Researcher: This site, on a metallopeptidase family protein from Eubacteriales, mixes acidic and hydrophobic helix residues with strands and glycine-containing loops. How does an antibody Fv cover the greasy parts while satisfying the charges and backbone groups between them?

The target is: MSELNFPSVEVIENILSEIIDEIPEPFFEGLNGGIILVESPKPHPQSQAQLPLYIMGEYVSNALGKQIKIYYGSFKKVHPDASLESLKALLKHTLIHEFTHHLEYRAGLRDLEIQDAKDLQHYKSKLKG

The starting Fv is: VH: EVQLVQSGAEVKKPGESLKISCKGSGYIGKYSYMHWVRQAPGQRLEWMGSINLRTGKPAYNQKFKDRFVFSLDTSVSTAYLQISSLKAEDTAVYYCARLKLSNTFYWGQGTTVTVSS VL: DIQMTQSPSSVSASVGDRVTITCSASQGDDSKLNWYQQKPGKAPKLLIYHADKLKSGVPSRFSGSGSGTDFTLTISSLQPEDFATYYCQYGLGTVATFGGGTKLEIK

Modeller: All structures and binding outcomes here are predictions, with no experiment behind them. Numbering runs sequentially along each chain, not by an antibody scheme. Binder residues are marked heavy or light; all others are the target's.

Researcher: Is light K32L, in CDR-L1, beneficial, detrimental or neutral?

Modeller: Beneficial, by prediction, and it enters the working design. The lysine hydrogen-bonds to Q67, whereas leucine only grazes I36 and Q67. Those contacts don't explain the gain, though shedding a charge that is costly to bury might.

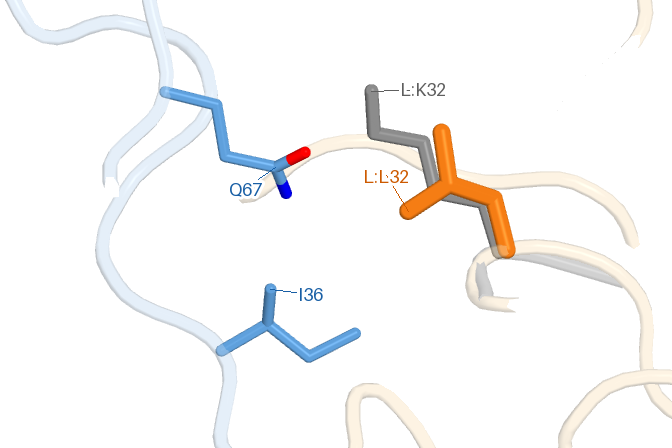
Light K32L beside target I36 and Q67, with the old side chain gray, the new one orange and target residues blue. In every panel, a dashed line is a polar contact in that particular model; the discussion ignores those that don't recur across predictions.

Researcher: Does light D29E, in the same loop, improve affinity?

Modeller: No, predicted affinity is steady, so aspartate stays. Glutamate loses the salt bridge to K69, and light S31 loses its hydrogen bond there. Light D30 pairs with K69 instead, which may compensate.

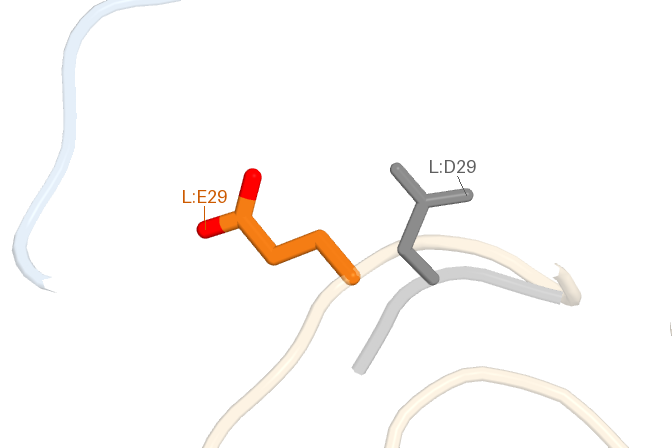
Light D29E, with the old binder laid onto the new pose and no target residue close enough to draw.

Researcher: Which binds more tightly, the light L32N variant or the working design?

Modeller: Neither; they are modelled as equivalent, and leucine remains. Asparagine restores the hydrogen bond to Q67 without benefit. Since both uncharged residues serve, the earlier gain probably comes from removing lysine.

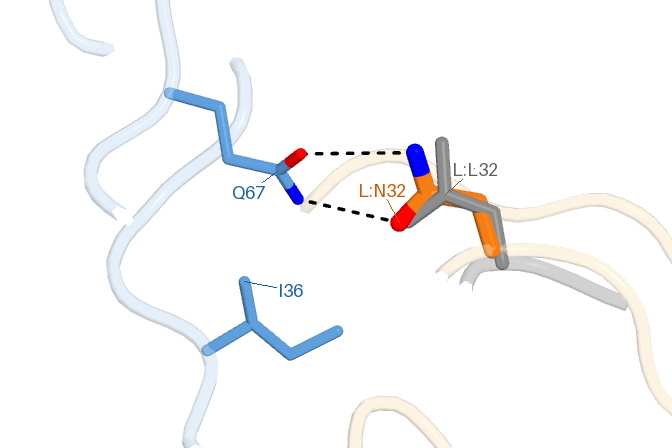
Light L32N beside target I36 and Q67.

Researcher: True or false: light G93L, in CDR-L3, weakens binding.

Modeller: True, it is predicted to weaken, so glycine stays. Glycine makes a backbone hydrogen bond with G33. Leucine rests against G34 instead, while the backbone bond from light T94 to N32 and the bond from heavy Y31 to the I35 backbone disappear. A side chain may force the loops apart.

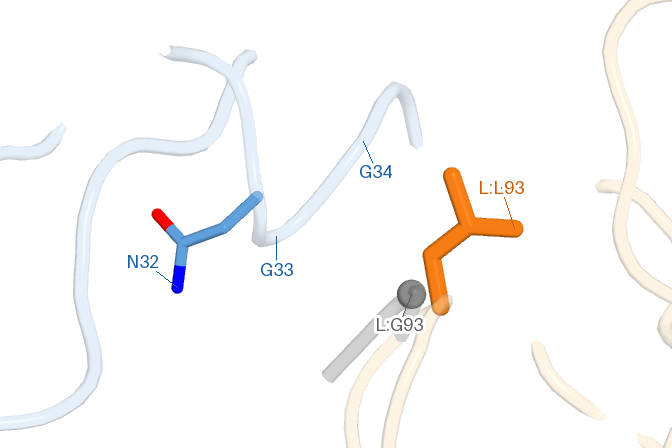
Light G93L beside target N32, G33 and G34.

Researcher: Which label fits light D29R?

Modeller: Detrimental, in the prediction, and it is dropped. Arginine gives up the K69 salt bridge and merely brushes V60, N62, L64 and Q67. Light D30 takes over K69, as it does with the tolerated glutamate, so the penalty plausibly reflects arginine's bulk or its positive charge near that lysine.

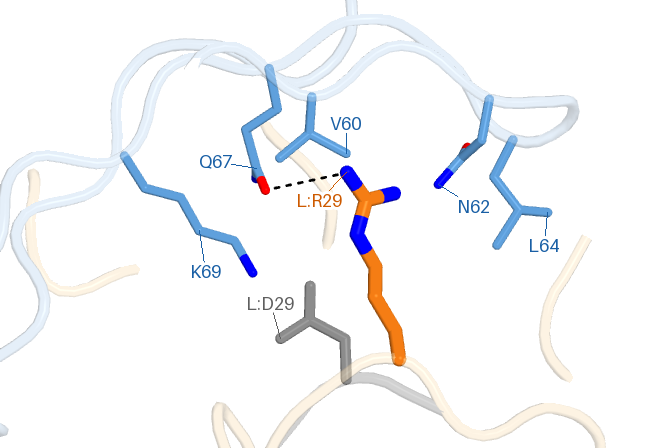
Light D29R with target V60, N62, L64, Q67 and K69.

Researcher: Does affinity rise with heavy T55S, in CDR-H2?

Modeller: No, computed affinity holds level, and threonine is retained. Both residues lie against E25, suggesting that threonine's methyl group contributes little.

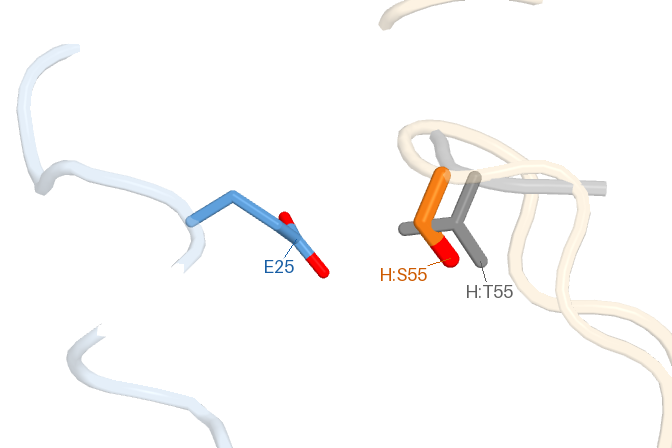
Heavy T55S beside target E25.

Researcher: Compare light G93Y with the working design: which binds more tightly?

Modeller: The working design does, by prediction, and it stands. Tyrosine trades the G33 backbone bond for packing against G33 and G34, and heavy Y31 loses its hold on I35. As with leucine, bulk seems a poor substitute for close backbone pairing.

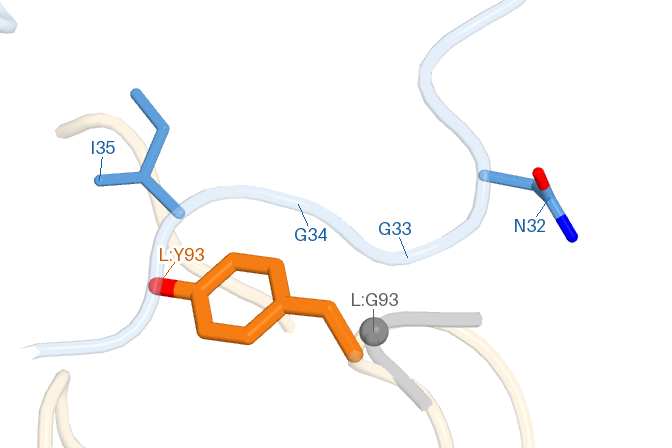
Light G93Y with target N32, G33, G34 and I35.

Researcher: True or false: heavy R54G, in CDR-H2, makes a weaker binder.

Modeller: True, modelled binding weakens, so arginine stays. It forms a salt bridge with E25 and a hydrogen bond to the I23 backbone, while glycine makes no lasting contact. Heavy Y31 also loses its bonds to D21 and I35, and new bonds to D21 from heavy Y27 and heavy K30 apparently fall short of compensating.

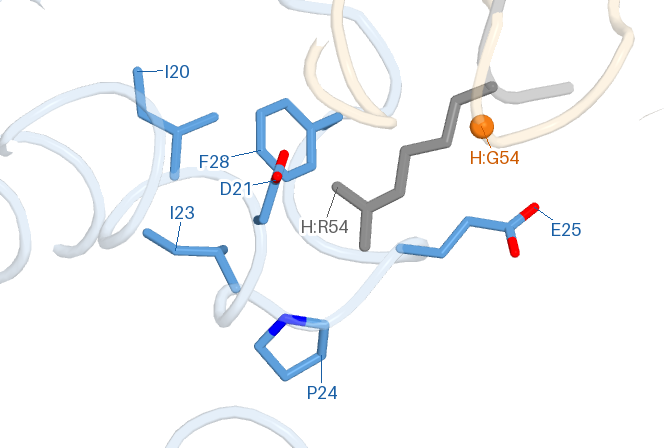
Heavy R54G with target D21, I23, E25 and F28.

Researcher: Is light S31M, in CDR-L1, beneficial, detrimental or neutral?

Modeller: Neutral, as computed, and it is not adopted. Serine touches V38 and hydrogen-bonds to K69; methionine finds no stable partner, and the light D29 salt bridge to K69 goes too. That suggests the K69 contacts contribute little overall.

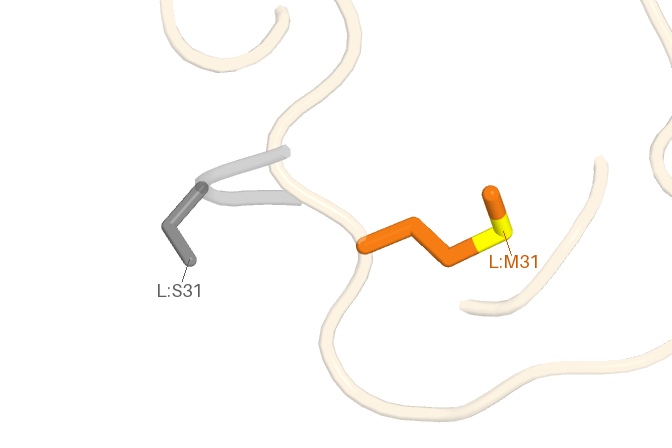
Light S31M, with the old binder laid onto the new pose and no target residue near enough to show.

Researcher: Does heavy L101R, in CDR-H3, improve affinity?

Modeller: No, predicted affinity drops sharply, and leucine stays. It nestles among E13, L16, S17 and I20 on the helix and I35 on the strand. Arginine keeps the backbone bond with L37 but packs against only E13 and I20, and heavy Y31 loses its bonds to D21 and I35. The likely cause is placing a charge in a largely hydrophobic patch.

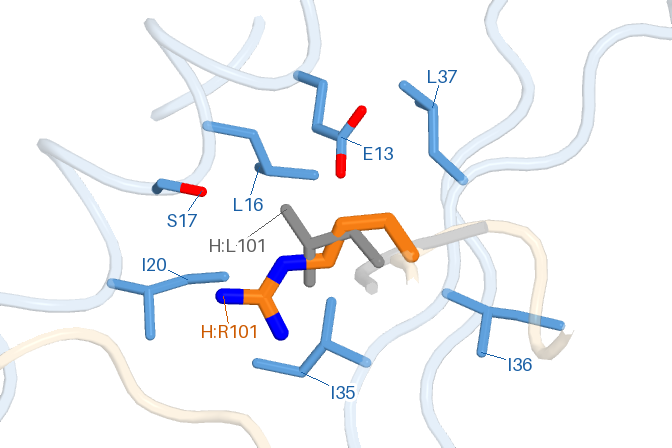
Heavy L101R among target E13, L16, S17, I20, I35 and L37.

Researcher: Which is tighter, the working design or the CDR-H1 variant heavy K30R?

Modeller: Neither; the predictions look alike, so lysine remains. In the working design it leans on D21, and arginine adds a salt bridge to that contact. Competition from water may leave that pairing worth little.

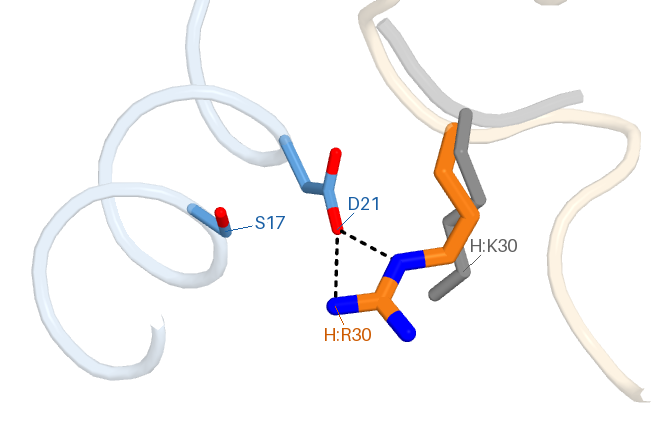
Heavy K30R beside target S17 and D21.

Researcher: True or false: heavy R54Y weakens binding.

Modeller: True, weaker binding is expected, and the mutation is set aside. Tyrosine loses the links to I23 and E25 and forms no steady replacement. Heavy Y27 and heavy K30 gain bonds to D21 as heavy Y31 loses its own. With both glycine and tyrosine worse, arginine's charge and hydrogen bonding seem to matter more than size.

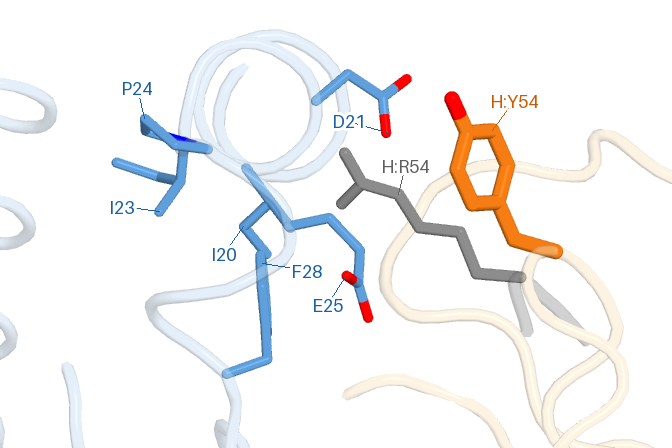
Heavy R54Y with target D21, I23, E25 and F28.

Researcher: How would you label light L92F, in CDR-L3?

Modeller: Beneficial, according to the prediction, and it joins light K32L in the working design. Leucine reaches G33 and L64; phenylalanine keeps those and adds N32, G65, K66 and Q67. Its broad ring probably fills the space between the two target loops better. Elsewhere, heavy R54 gains packing against F28 and heavy Y31 loses packing against I35.

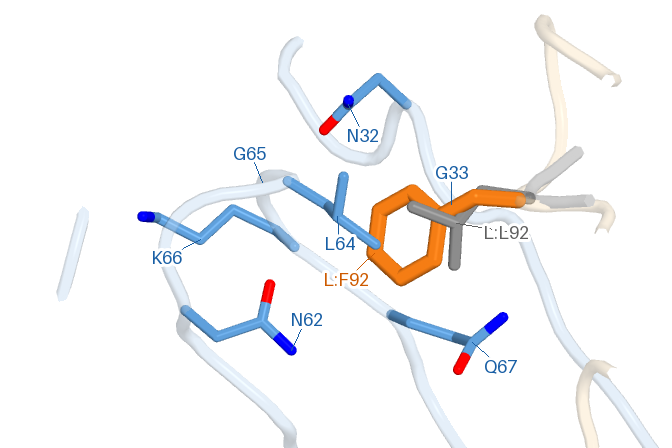
Light L92F among target N32, G33, L64, G65, K66 and Q67.

Researcher: Is affinity improved by heavy S102R, in CDR-H3?

Modeller: No, modelled affinity is steady, so serine stays. It only skims E13 and L37, whereas arginine reaches V9 and forms salt bridges with E10 and E13. Light H50 gains a bond to the E39 backbone, but heavy L101 loses contact with I35. That loss, or the cost of immobilizing arginine, may cancel the gains.

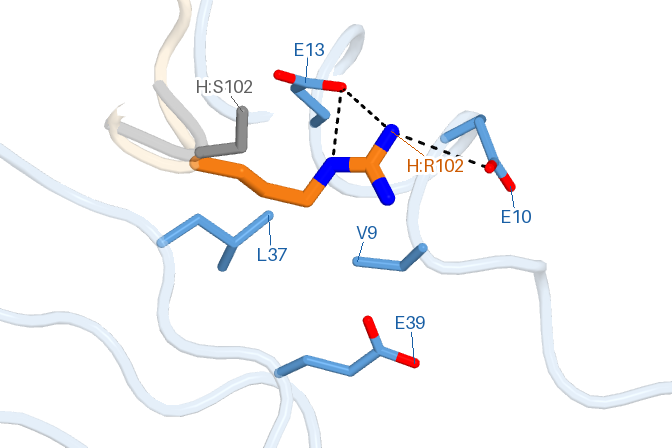
Heavy S102R with target V9, E10, E13, L37 and E39.

Researcher: Between heavy K100M, in the same loop, and the working design, which binds more tightly?

Modeller: Neither, by prediction, and lysine is kept. Both side chains scarcely reach E13, so the charge here appears to matter little.

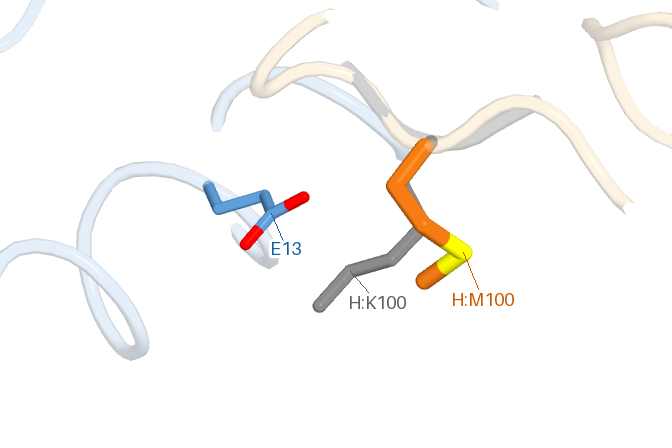
Heavy K100M beside target E13.

Researcher: True or false: light Q27Y, in CDR-L1, makes a weaker binder.

Modeller: False; predicted binding barely shifts, and this trial leaves the working design unchanged. Tyrosine keeps glutamine's contact with L64 and adds packing and a hydrogen bond to N62. The contacts don't reveal why that brings no gain.

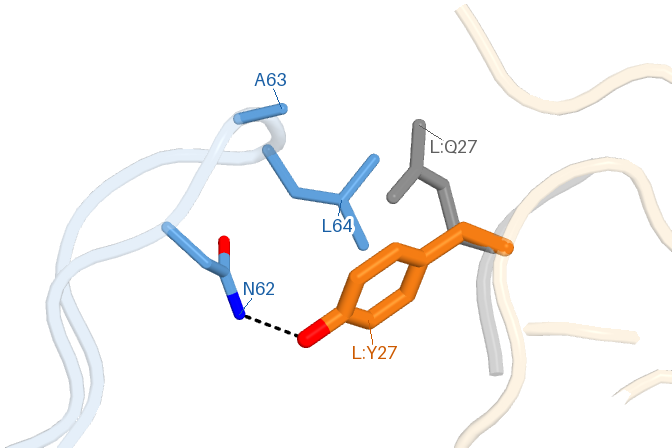
Light Q27Y beside target N62, A63 and L64.

Researcher: Which design is best overall?

Modeller: The one carrying light K32L and light L92F. It is predicted to bind far better than the start, with a confidently modelled interface.

Its sequence is: VH: EVQLVQSGAEVKKPGESLKISCKGSGYIGKYSYMHWVRQAPGQRLEWMGSINLRTGKPAYNQKFKDRFVFSLDTSVSTAYLQISSLKAEDTAVYYCARLKLSNTFYWGQGTTVTVSS VL: DIQMTQSPSSVSASVGDRVTITCSASQGDDSLLNWYQQKPGKAPKLLIYHADKLKSGVPSRFSGSGSGTDFTLTISSLQPEDFATYYCQYGFGTVATFGGGTKLEIK

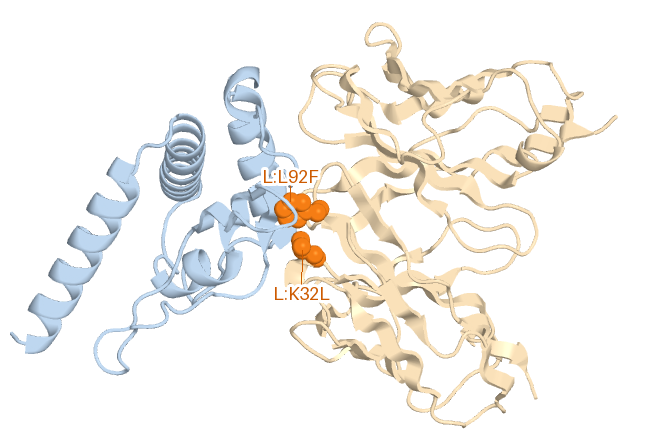
The whole final complex, with the target pale blue, the binder pale orange and side chains that differ from the start as orange spheres.

Researcher: What does this target want from a binder?

Modeller: The predictions favor a hydrophobic leucine at heavy 101, between helix and strand, and arginine at heavy 54, facing E25 and the I23 backbone. Heavy Y31 is never mutated, but loses hydrogen bonds in most of the poorer variants, so it looks worth preserving. On the light chain, they favor phenylalanine at 92 to span the target loops, glycine at 93 for backbone pairing, and an uncharged residue at 32.

They disfavor arginine at heavy 101 above all, and also bulk at light 93, glycine or tyrosine at heavy 54, and positive charge at light 29 or light 32. Extra salt bridges or hydrogen bonds from heavy 30, heavy 102 or light 27 bring no predicted gain.